Interviewer: The target is a DNA-binding response regulator from Nonlabens, possibly just one domain of it: MNVFLADHHPVFRRGLKSLMKDVKEYTVKGKAESGKDLIENVKAAKADIVLLEIDLPESKGIGEVRDLRAQFPNIKVLVVSCHPEEMYAASAIKAGANGYISKVKSSKEIKKAIAKVARGEQYLSEEILASLNSGRKNGVMKFKKLSKREIEVLNLLSKGLRNKDVAKELNINEKTVSTYKNRLLKKLKATSIADLIHQARIMQLAN

The starting design is a 79-residue minibinder: SELERVERIIEEAEERMDKRLDKIDAEIQRLEKAGKKKEAKAAHKEMKGIVSAHDRAMAPMYKRAMELEIEEEYRRLQQ

Predicted structure:
């Protein structure tokens, strides 16, 4: 089974490779430190499974899962990420991932997740499975549906425009831009503009 | 499906709010050009009130949509 490691942390990639030495039939055939040319690199490796960090530089975040599944219908995708399962696991599965596991899990749990996905099974942690049944009230997955104006504001903020420049571009008041920006922060549970832009990329909410 | 119906209701409500905010923004720009700063400030306060009321009214629908998405993903995992 050909394994592809898409993660920008060399120490973590070495850890994943070490975990797979104890499981026969795994061969690491390639790696990527960014989303640039990810599809081509996965193809060249003839990968059967991708271990994917969604917070990969120059990537579409969860959109990479959709692209991998579209280009390689039989490929297995296990997301292995430092980002919270409760925020991103459901979206990754909807995009076509076979599993999601947090990097904070033990090496034993990560190894189990790899083995399950490699067998064609799906993997989610018990915490996420329980959360799916309970409809978890803490609201980690908030307002995913952005309005047309919110998307326009988000796209311009993502390009580094200040409120003044966004207002000029959209022909609205700067205070109206602030109103939409505050709604975006609230909907995405973002703590800063930098966090907002980062989440938008991972969730593929903006260009 | 129920999720699709709830999502459509949300989308339509968000579009209505955007249109309402566009009208108030245009009025604010007109008032500022006319030098009516007190009235423009009052219109900005009204805009914030509209957003706050919208968010309160929509909170149950946002929660319902999230619950339905979670249920749908859970079913997909059981195939």
């Amino acid at each position: 089974m050909n394994v592809f490691l898409a993660d920008h942390h060399p120490v973590f990639r070495r850890g994943l490779k070490s975990l797979m030495k104890d499981v026969k039939e795994y061969t690491v055939k390639g790696k990527a430190e960014s989303g640039k040319d990810l599809i081509e690199n996965v193809k060249a490796a003839k990968a059967d499974i991708v271990l994917l960090e969604i917070d990969l530089p120059e990537s579409k975040g969860i959109g990479e899962v959709r692209d991998l599944r579209a280009q390689f219908p039989n490929i297995k995708v296990l997301v292995v990420s430092c980002h919270p399962e409760e925020m991103y696991a459901a979206s990754a599965i909807k995009a076509g991932a076979n599993g999601y596991i947090s990097k904070v899990k033990s090496s034993k749990e990560i190894k189990k997740a790899i083995a399950k996905v490699a067998r064609g099974e799906q993997y989610l942690s018990e915490e996420i499975l329980a959360s799916l049944n309970s409809g978890r009230k803490n609201g980690v997955m908030k307002f995913k549906k952005l309005s047309k104006r919110e998307i326009e504001v988000l796209n311009l903020l993502s390009k580094g425009l200040r409120n003044k420049d966004v207002a000029k571009e959209l022909n609205i008041n700067e205070k109206t831009v602030s109103t939409y920006k505050n709604r975006l922060l609230k909907k995405l549970k973002a703590t800063s503009i930098a966090d907002l832009i980062h989440q938008a990329r991972i969730m593929q909410l903006a260009n | 499906s129920e999720l699709e119906r709830v999502e459509r209701i949300i989308e339509e409500a968000e579009e209505r709010m955007d249109k309402r905010l566009d009208k108030i923004d245009a009025e604010i720009q007109r008032l500022e050009k006319a030098g009516k700063k007190k009235e423009a400030k009052a219109a900005h306060k009204e805009m914030k009130g509209i957003v706050s009321a919208h968010d309160r009214a929509m909170a149950p629908m946002y929660k319902r949509a999230m619950e339905l998405e979670i249920e749908e993903e859970y079913r997909r995992l059981q195939q």

How does it sit?

Designer: The structures are models, so every binding effect here is a prediction, not a measurement. Two binder helices span two target patches. Helix 1 and the early part of helix 2 cover the target's S147 to E150 and N171 to K187. The end of helix 2 lies against the target's I93, K94 and L132.

Interviewer: Does the mutation M66D make this a weaker binder?

Designer: Not weaker; it is predicted to be stronger. In helix 2, the methionine rests on target M141, whereas the aspartate meets K142. That target loop is rich in lysine, which plausibly favors an acid. M66D enters the parent sequence, the best design so far.

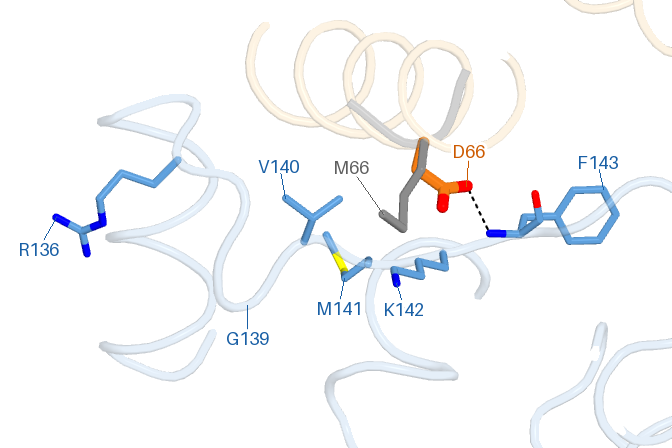
M66D beside target M141 and K142, with the old side chain gray, the new one orange and target residues blue. Each close-up shows one of several predicted models, with close polar atoms joined by dashes; only those that persist from model to model count as bonds in the text.

Interviewer: Say we engineer in R76L. Gain, loss, or no real change?

Designer: No real change is predicted. Near the end of helix 2, leucine settles against target K94, which arginine only grazes. But binder E69 loses its salt bridge to that lysine, perhaps offsetting the gain. R76 stays.

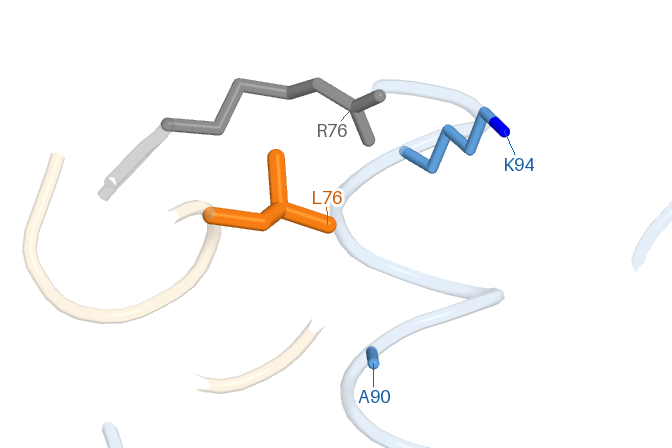
R76L with target A90 and K94.

Interviewer: Should I expect E14D with E67D to boost binding?

Designer: No, expect no change. In helix 1, the shorter acid at 14 loses contact with target S147 but still pairs with R183 and K187. Position 67 goes from no steady contact to brushing target G135. Neither mutation is kept.

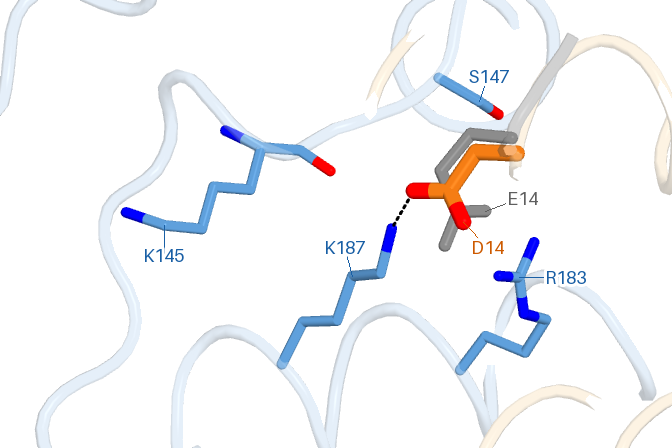
E14D with target S147, R183 and K187.

Interviewer: Would E4A, D18Y and E73V together weaken binding?

Designer: They are predicted to strengthen it. In helix 1, tyrosine at 18 gives up the aspartate's hydrogen bonds to target S147 and the R149 backbone, but lies across S147, R149, E150 and Y180 and hydrogen-bonds to E150. In helix 2, valine at 73 reaches target A90, I93 and L132 as well as the K94 that glutamate touches. Position 4 makes no steady contact either way. Better burial at 18 and 73 may explain it, though neither is tested alone. All three join the parent sequence.

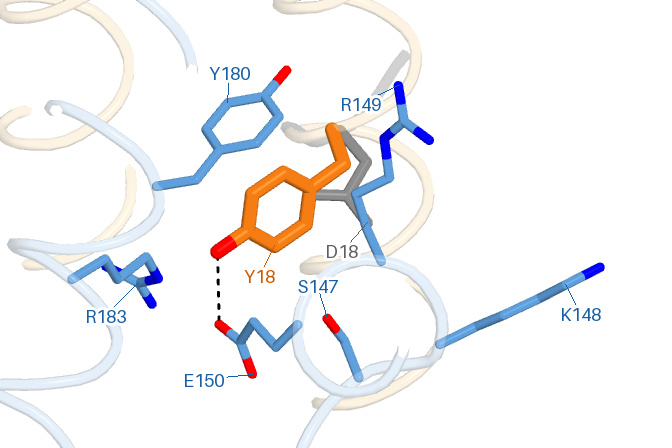
D18Y among target S147, R149, E150 and Y180.

Interviewer: Suppose the next step is H54E. Gain, loss, or neither?

Designer: Neither, by prediction. The histidine in helix 2 only skims target R183, and glutamate finds no steady partner despite that nearby positive charge. H54 remains.

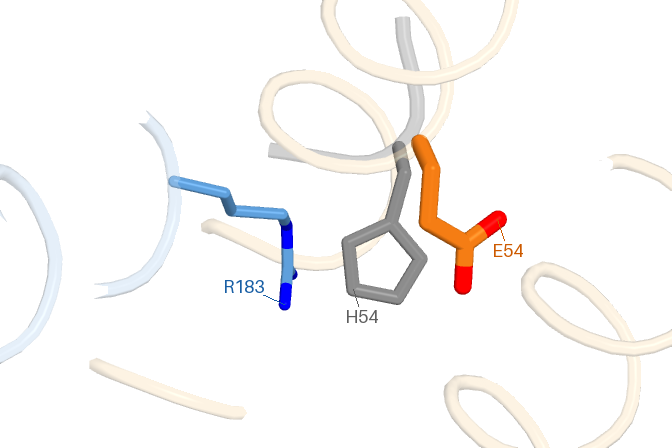
H54E near target R183.

Interviewer: Is a boost likely from M47F with K63H?

Designer: No, expect about the same binding. Both are in helix 2. Phenylalanine keeps methionine's contact with target T176 and adds T179, but binder D55 loses a salt bridge to target K186. Either residue at 63 just brushes target G139. The pair is dropped.

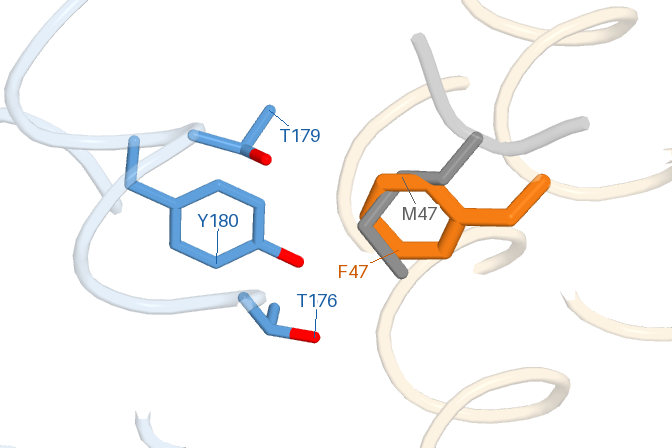
M47F with target T176, T179 and Y180.

Interviewer: Might K63T make the binder weaker?

Designer: Not weaker, just equivalent in the model. Threonine loses the lysine's faint touch on target G139, which seems to contribute little. The parent sequence is unchanged.

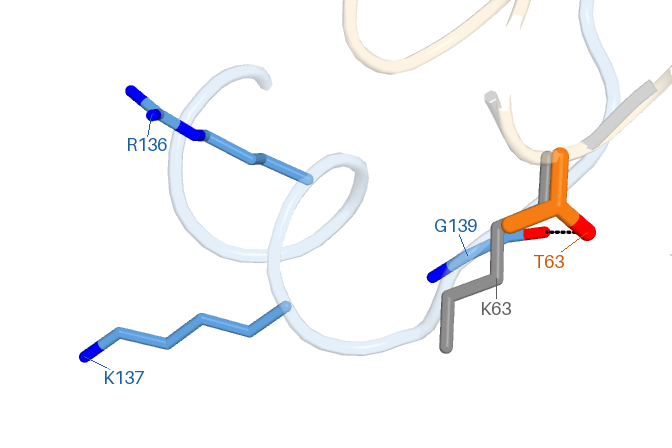
K63T near target R136, K137 and G139.

Interviewer: Say we put in H44Y. Which way does binding go?

Designer: The prediction shows no real change. In helix 2, tyrosine keeps histidine's contact with target K175 and adds hydrogen bonds to its backbone and to T179. The contacts don't explain why that brings no benefit. H44 stays.

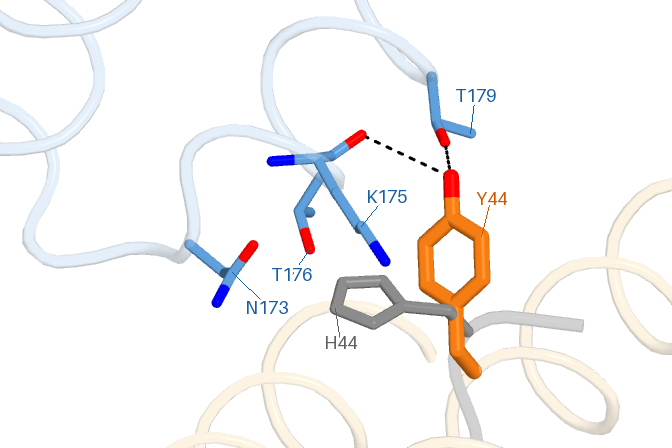
H44Y with target K175 and T179.

Interviewer: Should E32D improve binding?

Designer: No, expect no change. Both acids, late in helix 1, only graze target N173, so length probably matters little. E32 is retained.

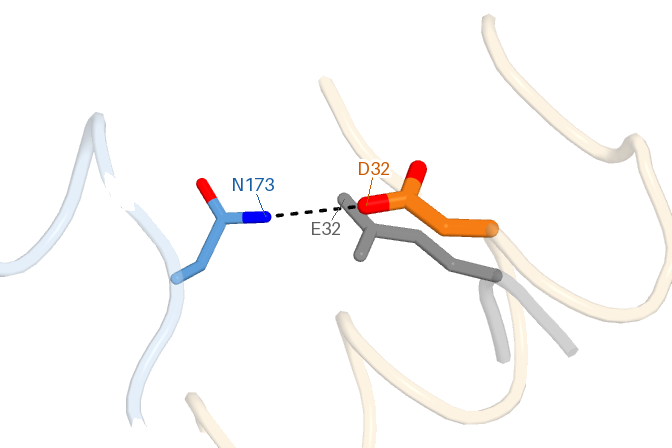
E32D beside target N173.

Interviewer: I wonder whether D25G with I70T gives a weaker binder.

Designer: Yes, a weaker one is predicted, in a different pose. In helix 1, D25 nestles against target I172, N173 and T176, hydrogen-bonding to the N173 backbone and to T176. Glycine loses all that and merely brushes target V104. In helix 2, threonine loses isoleucine's contacts with target G135 and R136. Either loss could be responsible, and glycine may also loosen the helix. Both are discarded.

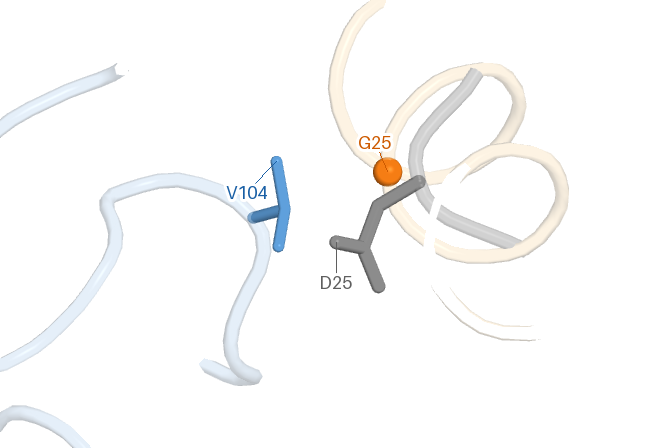
D25G with target V104, the old binder laid onto the new pose.

Interviewer: Say we combine E69W and Y74L. Gain, loss, or no real change?

Designer: A predicted gain. In helix 2, tryptophan trades glutamate's salt bridge with target K94 for broad contact with A90, S91, K94 and K142, while binder E72 takes over the salt bridge. Leucine at 74 sits against target L132, which tyrosine only skims. Both plausibly improve nonpolar packing, and both enter the parent sequence.

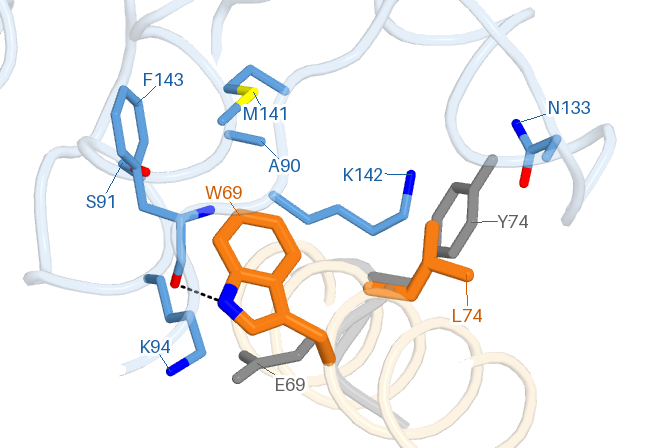
E69W and Y74L with target A90, S91, K94, N133 and K142.

Interviewer: Should I expect a boost from D66R?

Designer: No, expect a decline. By now D66 touches target K142 and forms a salt bridge with K144. Arginine touches K137 and K142 but loses the bridge and puts positive charge among lysines. Aspartate outdoes both methionine and arginine here, suggesting that its charge matters. D66 stays.

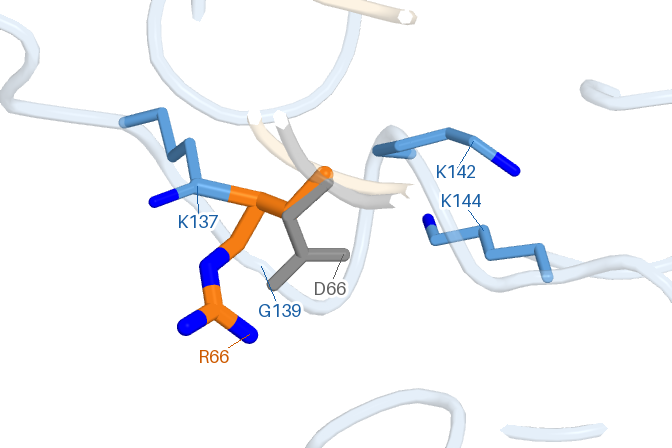
D66R among target K137, K142 and K144.

Interviewer: Do D25M and R76M together weaken the binder?

Designer: Yes, it is predicted to be far weaker. Methionine at 25 touches target N173 and K175 but loses both of the aspartate's hydrogen bonds, and binder Y18, L21 and D22 lose contacts too. Methionine at 76 keeps arginine's contacts with target I93 and K94, swapping a hydrogen bond to the K94 backbone for one from its own backbone to Q122. Since leucine is tolerated at 76 in an earlier parent, I suspect losing D25, though no step isolates it. Neither is kept.

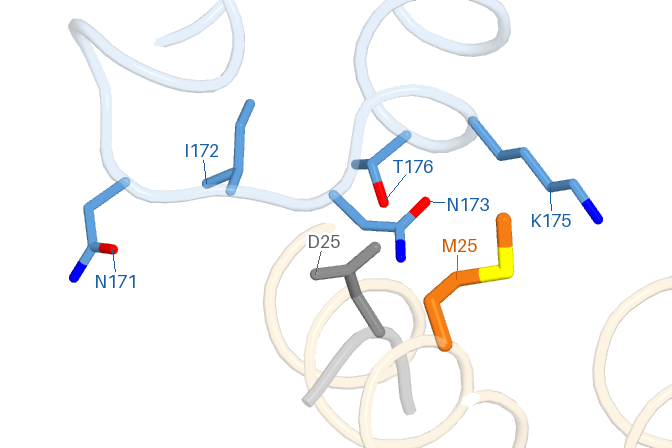
D25M with target I172, N173, K175 and T176.

Interviewer: Say we make E14D alone. Gain, loss, or neither?

Designer: No real change is expected. Aspartate keeps the salt bridge to target K187 and adds one to R183, but binder Y18 and V51 lose contact with R183. Either acid sits near the like-charged target E150. E14 remains.

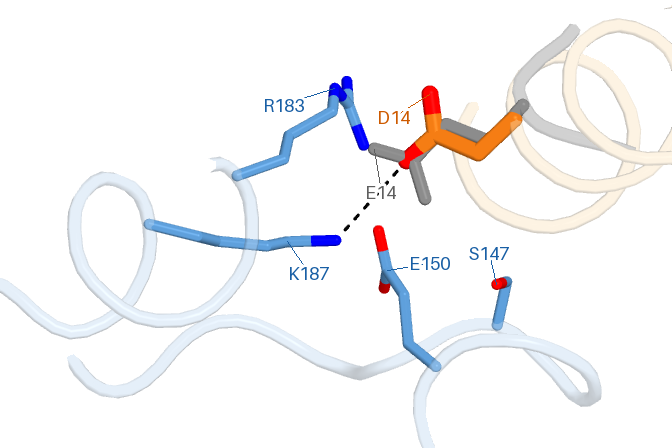
E14D with target E150, R183 and K187.

Interviewer: Would W69F boost binding?

Designer: No, expect no change. Phenylalanine meets the same target residues as tryptophan, A90, S91, K94 and K142, so the smaller ring seems sufficient. W69 stays.

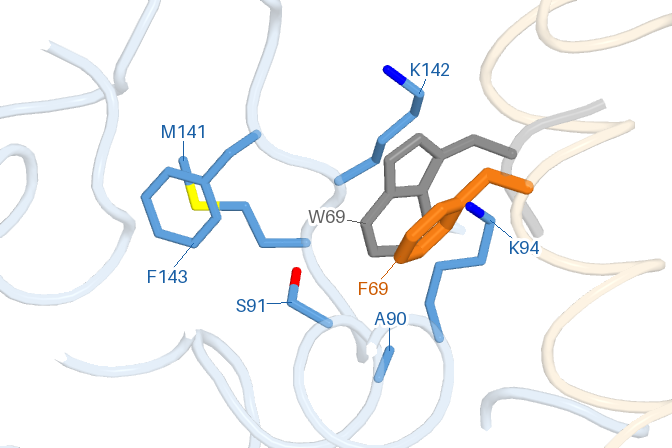
W69F with target A90, S91, K94 and K142.

Interviewer: Which design is best overall?

Designer: The one carrying E4A, D18Y, M66D, E69W, E73V and Y74L: SELARVERIIEEAEERMYKRLDKIDAEIQRLEKAGKKKEAKAAHKEMKGIVSAHDRAMAPMYKRADELWIEEVLRRLQQ

It is predicted to bind far better than the start, with a confidently modeled interface.

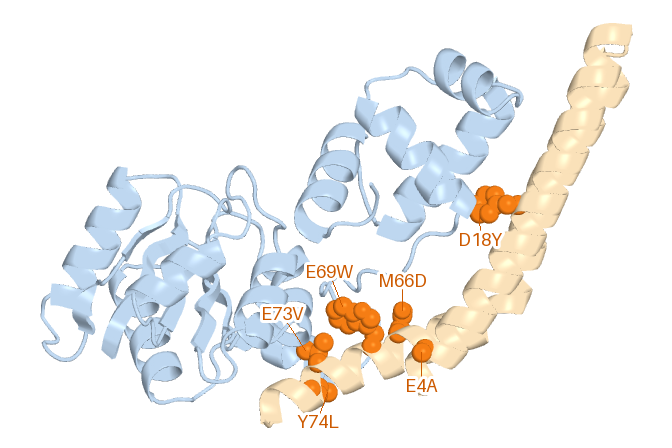
The final complex, with the target pale blue, the binder pale orange and side chains that differ from the start as orange spheres.

Interviewer: So what does this target want from a binder?

Designer: The predictions favor acids facing its basic residues: binder D66 by target K142 and K144, either acid at 14 by K187, and the unmutated D22 and D55 by R149 and R183. They favor keeping binder D25 hydrogen-bonded to target N173 and T176. They also favor a tyrosine at 18 across target S147 to E150 and Y180, an aromatic ring at 69, and aliphatic side chains at 73 and 74 against the target's A90, I93 and L132 patch, though those gains come from combined mutations.

Avoid positive charge at 66, and be wary of replacing D25 or shrinking I70. The substitutions tried at binder positions 32, 44, 47, 54, 63 and 67 offer no predicted gain, even where they add contacts.